# Replacements in a minibinder against an endonuclease domain-containing protein

The target was an endonuclease domain-containing protein from Polymorphobacter.

Target sequence: MRNDPTKPEAVLWSHLRASQTGYKFRRQSVIEPYIVDFFCPLVGLVVELDGATHRAEQDIRRDDDLLQKGFKVLRFGNAEVSADIDRVLDAIFVTARAMPPRFGPLPHPPAPSPEWEGGQ

Starting binder sequence: NKKEIKENLTPEEREKLYIAFEILASIEDELDKEVEKAIEMKDEEIKKGGNQYIIDLLKALIYSISKILNTVHDLMIEVSDLL

This is the structural model for those sequences.
Amino acid sequence: MRNDPTKPEAVLWSHLRASQTGYKFRRQSVIEPYIVDFFCPLVGLVVELDGATHRAEQDIRRDDDLLQKGFKVLRFGNAEVSADIDRVLDAIFVTARAMPPRFGPLPHPPAPSPEWEGGQ
Amino acid sequence: NKKEIKENLTPEEREKLYIAFEILASIEDELDKEVEKAIEMKDEEIKKGGNQYIIDLLKALIYSISKILNTVHDLMIEVSDLL
Repeated sequence: MRNDPTKPEAVLWSHLRASQTGYKFRRQSVIEPYIVDFFCPLVGLVVELDGATHRAEQDIRRDDDLLQKGFKVLRFGNAEVSADIDRVLDAIFVTARAMPPRFGPLPHPPAPSPEWEGGQ
Repeated sequence: NKKEIKENLTPEEREKLYIAFEILASIEDELDKEVEKAIEMKDEEIKKGGNQYIIDLLKALIYSISKILNTVHDLMIEVSDLL
């Protein structure tokens, strides 16, 4: 029998991958020298889940470095995800909608995967 | 130099840049699917207590695909700046 642990990361990912908002997310993405939990490349939004309640100095440097590279970081506690996933998703997509796309005047985005109904 | 190139694009050159952007976007979409598959394979191998060497190769695969995605995305930005 497989042990399939329920983690806030897995819960958030299941909602982000199923989203039909046109904001595609990746998980475990490399933005050198970092590996980030979730990343929306269209707007440059990084989403991080923390088990601890407060940021260490290393996290402040990481966030500042990501900001200098043009990426915004949203952080949520694992308890926030478990307690109210809808609030976390709302915050993520409200933030993404407020961010300019990283492309200029662009052609149409590529056709979505079968699980997505994105713009064309 | 980009401003000068953009201002002097012929219709044929502009069409080639749109096609290049579409090719890059298609590559990005495919690599997004493959990296997710690689992550699922790695997670499954970890869950079943699999061979650590195999797990490490899958991590290296994920890292490599993610870096290629970064390069593809940078090229998409470069092409879009000319359009």

Every structure and effect on binding described here came from computation, not experiment.

## K67N

Binder K67, on helix 3, formed a salt bridge with target E32. Carrying K67N, the binder was predicted to bind about as before. The shorter, neutral asparagine only grazed target V30 and E32, which suggested that the bridge contributed little. The starting design was kept.

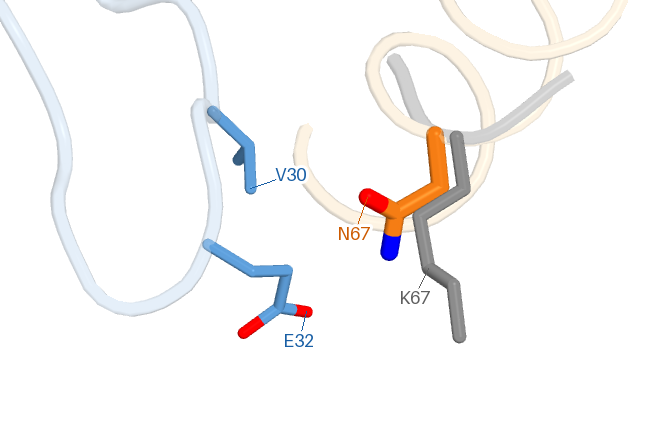
K67N beside target V30 and E32, with the old side chain gray, the new one orange and target residues blue. These views use one predicted model apiece and draw its polar contacts as dashes; the text follows the consensus of the predictions, so the two can differ.

## E28L/E36M/Y63F

On helix 2, binder E28 paired with target R26, while binder E36 paired with target R17 and R27 and both packed against and hydrogen-bonded to W13. On helix 3, binder Y63 rested on target V30 and hydrogen-bonded to E32. It seemed that E28L/E36M/Y63F left predicted affinity far lower, and the variant was dropped.

No reliable pose emerged, so new contacts could not be read. Losing two carboxylates that faced arginines was a plausible cause, although no replacement was isolated.

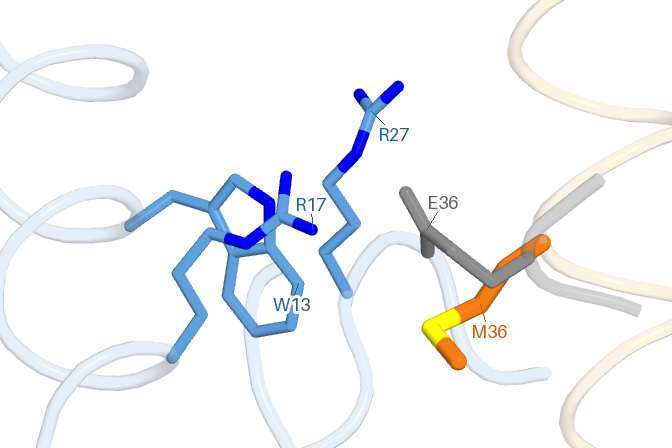
E36M with target W13, R17 and R27.

## Y63F/S66N/S80A

All three positions lay on binder helix 3. Y63 contacted target V30 and E32, S66 packed against target V30 and hydrogen-bonded to its backbone, and S80 brushed target F103 and L106. Against the best design so far, this variant's modelled affinity was lower, and it was set aside.

Binder F63 still met target V30, N66 lay against target S29 and V30, and A80 against target F103. The hydrogen bonds from positions 63 and 66 were gone, and the added packing apparently did not compensate.

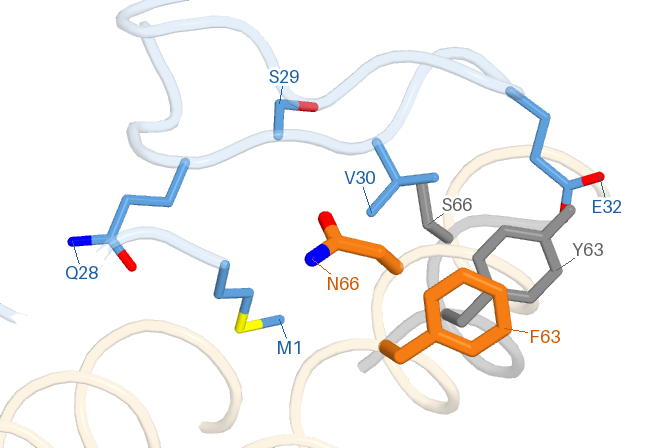
S66N and Y63F with target Q28, S29, V30 and E32.

## D29W

Binder D29, on helix 2, made only glancing contact with target K24. Once D29W was in place, the binder was predicted to bind more tightly, and this became the best design so far.

The tryptophan likewise only skimmed target K24, and binder H73 lost its hydrogen bond to the backbone of target P41. The contacts did not explain the gain.

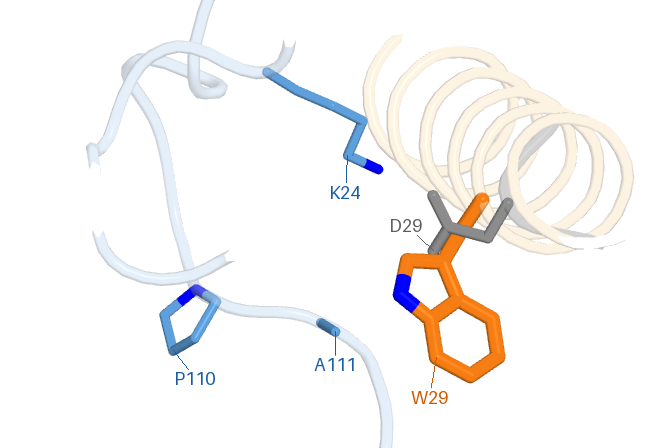
D29W with target K24, P110 and A111.

## I39D/Y63T/L69W

Binder I39, on helix 2, lay against target R27 and Q28. On helix 3, Y63 contacted target V30 and E32, and L69 leaned on target R26. For the I39D/Y63T/L69W variant, computed affinity declined, so it was not kept.

Binder D39 and T63 found no lasting partners, while W69 met target F39 and F71. The pose moved: binder E28 traded target R26 for R102, and binder D32 let go of target K24. Shortening two side chains while enlarging a third probably spoiled the original fit.

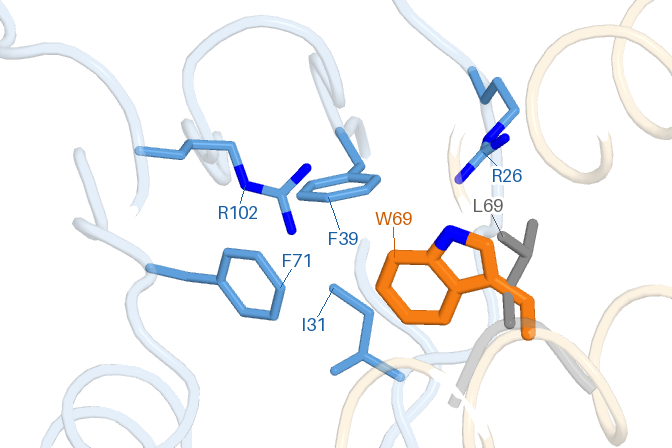
L69W with target R26, F39, F71 and R102, the old binder overlaid on the new pose.

## E36S/L69Q/H73W

Binder E36 packed against target W13 and paired with R27. On helix 3, L69 touched target R26, and H73 touched target P41 and F103. With E36S/L69Q/H73W, the binder was expected to bind less readily, and the replacements were discarded.

Binder Q69 added a hydrogen bond to target R26 and W73 also reached target L42, but S36 had no stable contact, and binder I77 came off target F103. The losses may have outweighed the additions, since serine lacks both the reach and the charge of glutamate.

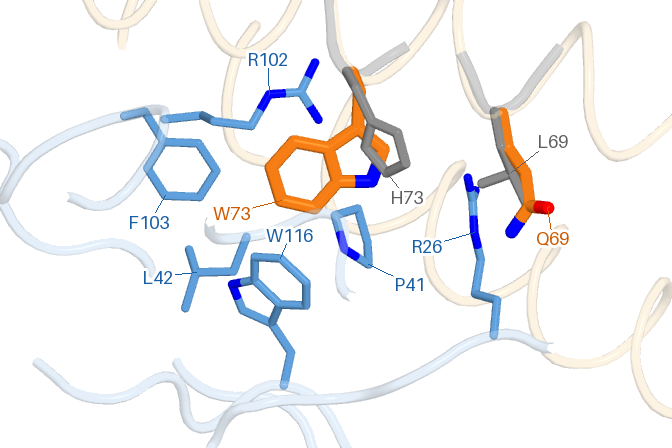
H73W and L69Q with target R26, P41, L42 and F103.

## Y18R/E22S/I39R

Along binder helix 2, Y18 rested on target L106 and P109, E22 had no regular partner, and I39 lay against target R27 and Q28. Y18R/E22S/I39R appeared to leave predicted affinity lower and was not carried forward.

Neither R18 nor S22 of the binder engaged the target steadily. Binder R39 hydrogen-bonded to the backbone of target R27 and Q28, but brought its positive charge close to R27. The pose shifted, and binder K42 and S66 lost hydrogen bonds. Repulsion was a possible contributor.

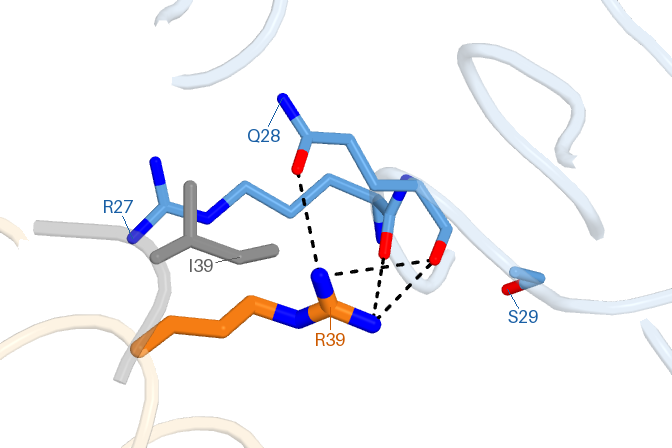
I39R with target R27, Q28 and S29.

## E22D/E28R/D43A

Among these helix 2 acids, binder E22 made no persistent contact, E28 paired with target R26, and D43 paired with target R27. Relative to the best design so far, the variant's computed affinity was far lower, and it was rejected.

The binder could not be placed with confidence. Reversing the charge opposite one target arginine and removing it opposite another likely undermined the electrostatic match.

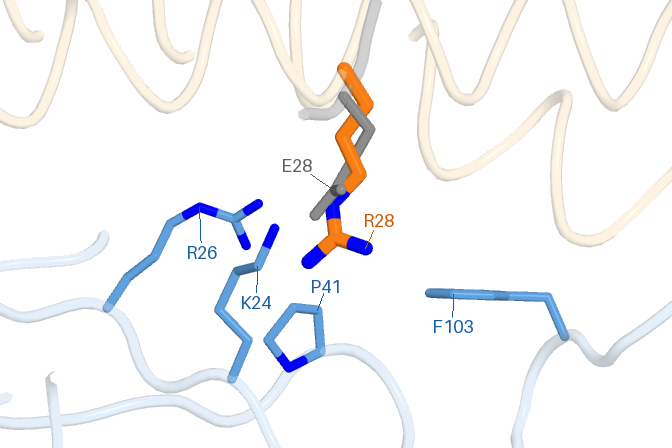
E28R with target K24, R26, P41 and F103, the variant overlaid on the earlier design's pose.

## Y18F

Binder Y18 packed against target L106 and P109. Once Y18F removed its hydroxyl, the binder was predicted to bind much as before, and the tyrosine stayed.

The phenylalanine held no steady contact, while binder I46 picked up target N3. Either the packing at position 18 mattered little or the distant gain offset its loss.

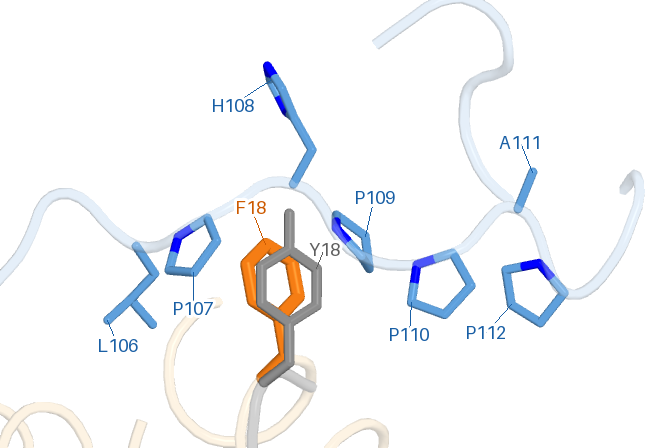
Y18F beside the target stretch from L106 to P112.

## Y18R/A25K/H73D

On helix 2, binder Y18 touched target L106 and P109, and A25 had no consistent contact. On helix 3, H73 sat against target P41 and F103. For the Y18R/A25K/H73D variant, modelled affinity improved, and all three replacements joined D29W in the best design so far.

Binder D73 kept contact with target F103 and formed a salt bridge with R26. Binder R18 leaned on target L106, while K25 found no firm partner. Another acid beside target R26 was the likeliest explanation, but H73D was never tested alone.

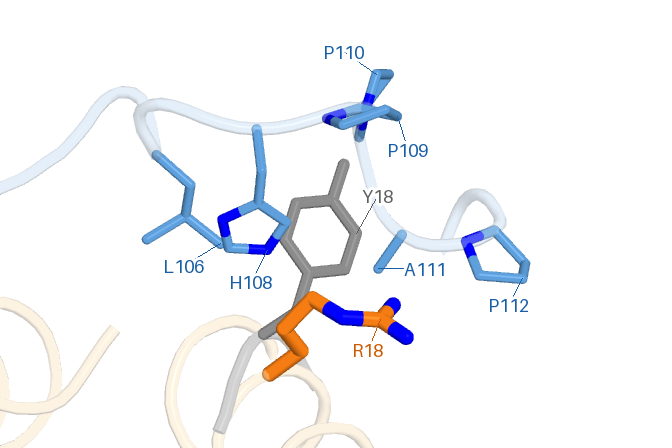
Y18R with target L106, H108 and P109.

## I62V

Binder I62, on helix 3, only just reached target Q28. Bearing I62V, the binder was expected to bind about as readily as before, and the replacement was not retained.

Valine made the same faint contact, so the missing methyl group seemed unimportant. Binder E36 lost its hydrogen bond to target W13 without evident cost.

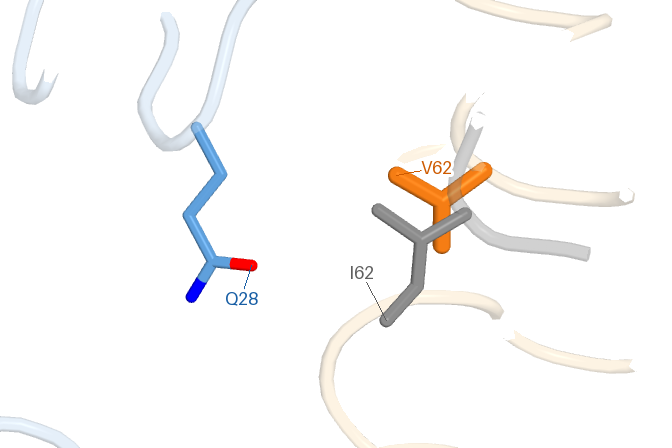
I62V with target Q28.

## E22S/S26K/I39E

On binder helix 2, E22 and S26 had no lasting contacts, whereas I39 packed against target R27 and Q28. E22S/S26K/I39E seemed to leave computed affinity lower, so the best design so far stood.

Binder S22 and K26 remained unengaged. Binder E39 gained a salt bridge with target R27 but left Q28, the pose moved, and binder E36 lost its links to target R27 and W13. The new bridge may simply have displaced an existing one while giving up the isoleucine's fit.

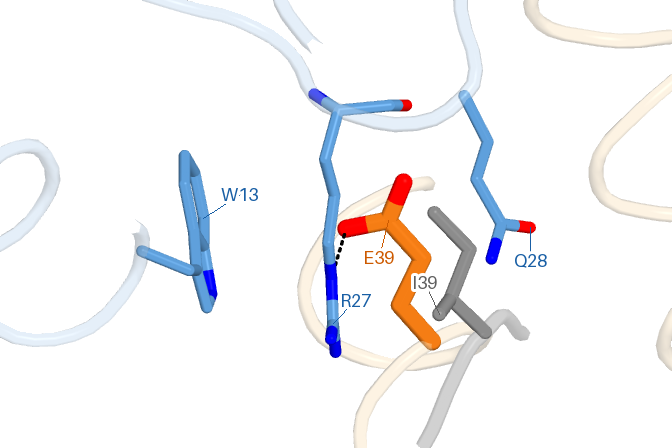
I39E with target W13, R27 and Q28.

## A38V

Binder A38, on helix 2, had no stable contact with the target. Compared with the best design so far, A38V had similar predicted affinity and was left out. Valine also found no partner, consistent with a position outside the binding surface.

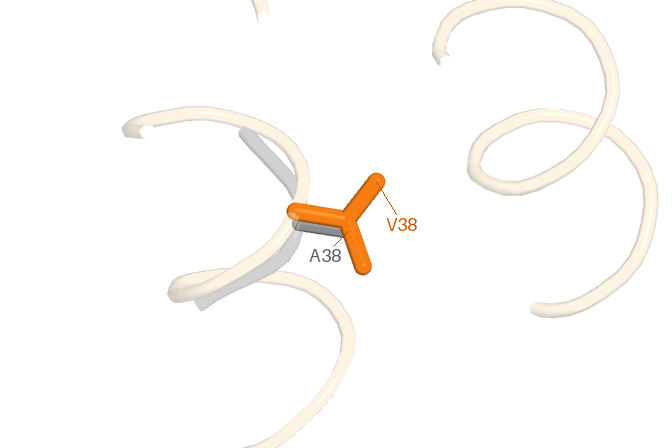
A38V, with no target residue near enough to be drawn.

## E40M

Binder E40, on helix 2, formed a salt bridge with target R17. Once E40M was introduced, modelled binding stayed about the same, and the glutamate was kept.

Methionine lost the bridge and merely brushed target R27. Like the pair made by binder K67, this one appeared dispensable, perhaps because charges pay to shed water when they pair.

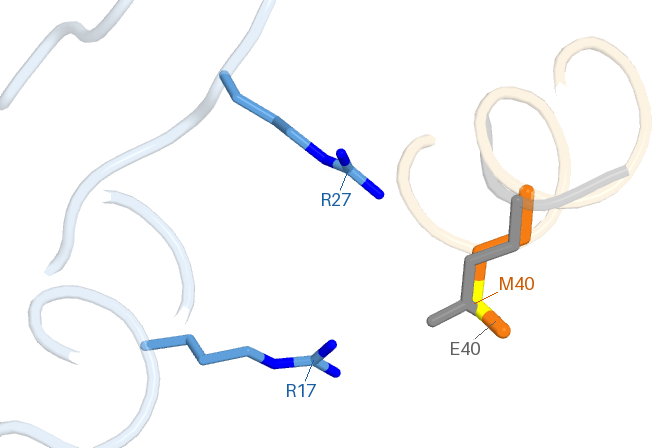
E40M with target R17 and R27.

## E28M/I46W/L83R

On helix 2, binder E28 paired with target R26 and I46 touched target N3. Binder L83, in the terminal loop, rested on target L106. For the E28M/I46W/L83R variant, predicted affinity declined steeply, and it was abandoned.

Binder M28 scarcely reached target R26, and W46 and R83 held no contacts. In the shifted pose, binder F21, K42 and D73 lost contacts with target L106, Q28 and F103, respectively. Every steep drop so far had involved replacing binder E28, which implicated its salt bridge without isolating it.

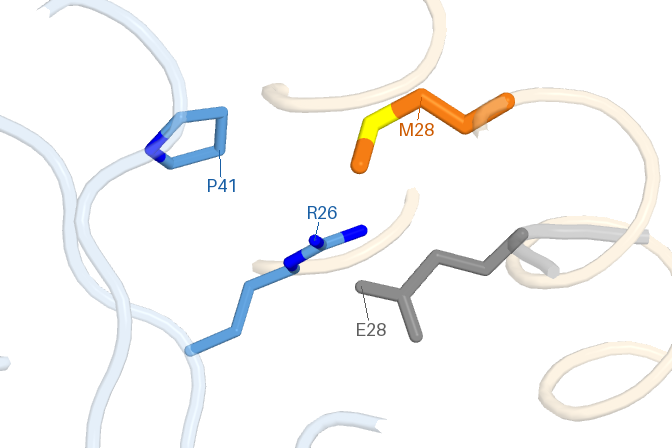
E28M with target R26 and P41, the old binder overlaid on the new pose.

## F21Y/W29D/L83F

On helix 2, binder F21 lay across target F103, G104 and L106, and W29 grazed target K24. The binder's terminal L83 touched target L106. With F21Y/W29D/L83F, the binder was predicted to bind more readily, and all three were kept.

Binder Y21 preserved the ring's packing and added a hydrogen bond to the backbone of target G104. The restored D29 now paired with target K24, F83 covered target L106 and P107, and binder R18 gained a hydrogen bond to the P107 backbone. Fuller contact with this target loop probably helped. Since D29W alone had been favorable earlier, its reversal could not be assumed to share the credit.

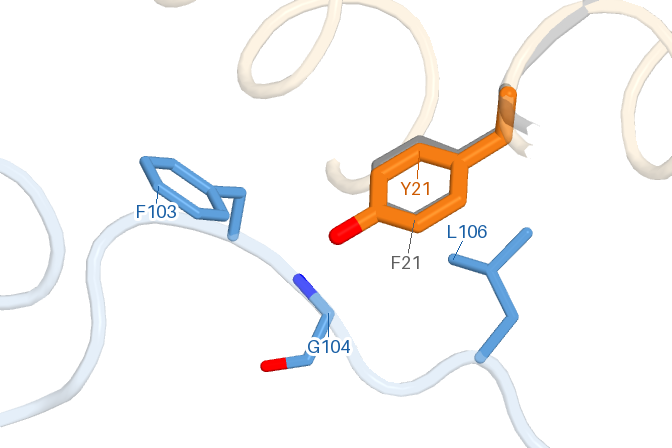
F21Y with target F103, G104 and L106.

## Y18R/F21Y/A25K/H73D/L83F

The best design overall carried these five net replacements. Its predicted binding was far better than that of the starting design, and its interface was modelled with confidence.

Final binder sequence: NKKEIKENLTPEEREKLRIAYEILKSIEDELDKEVEKAIEMKDEEIKKGGNQYIIDLLKALIYSISKILNTVDDLMIEVSDLF

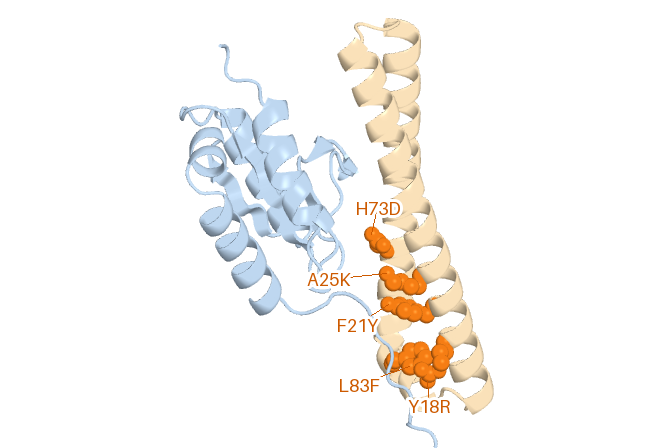
The whole final complex, with the target pale blue, the binder pale orange and side chains that differ from the start as orange spheres.

The predictions favored acidic binder side chains facing the target's basic loop: E28, D32 and D73 around target R26, D29 and D32 at target K24, and E36 and D43 at target R27. Binder E28 looked the most important, whereas the bridges from E40 and K67 could each be spared.

They also favored aliphatic side chains at binder positions 39 and 69, lying against target R27 and R26, and hydrogen-bonding Y63 and S66 near target V30 and E32. Along the target loop from F103 to P107, the preferred design combined aromatic packing from binder Y21 and F83 with hydrogen bonds to the target backbone from R18, Y21 and S80.

Variants were predicted to bind worse when they removed the acid at binder position 28 or 36, put either charge at 39, replaced L69, or gave up the tyrosine at 63. Each of those replacements came with others, so these remain inferences about what to avoid.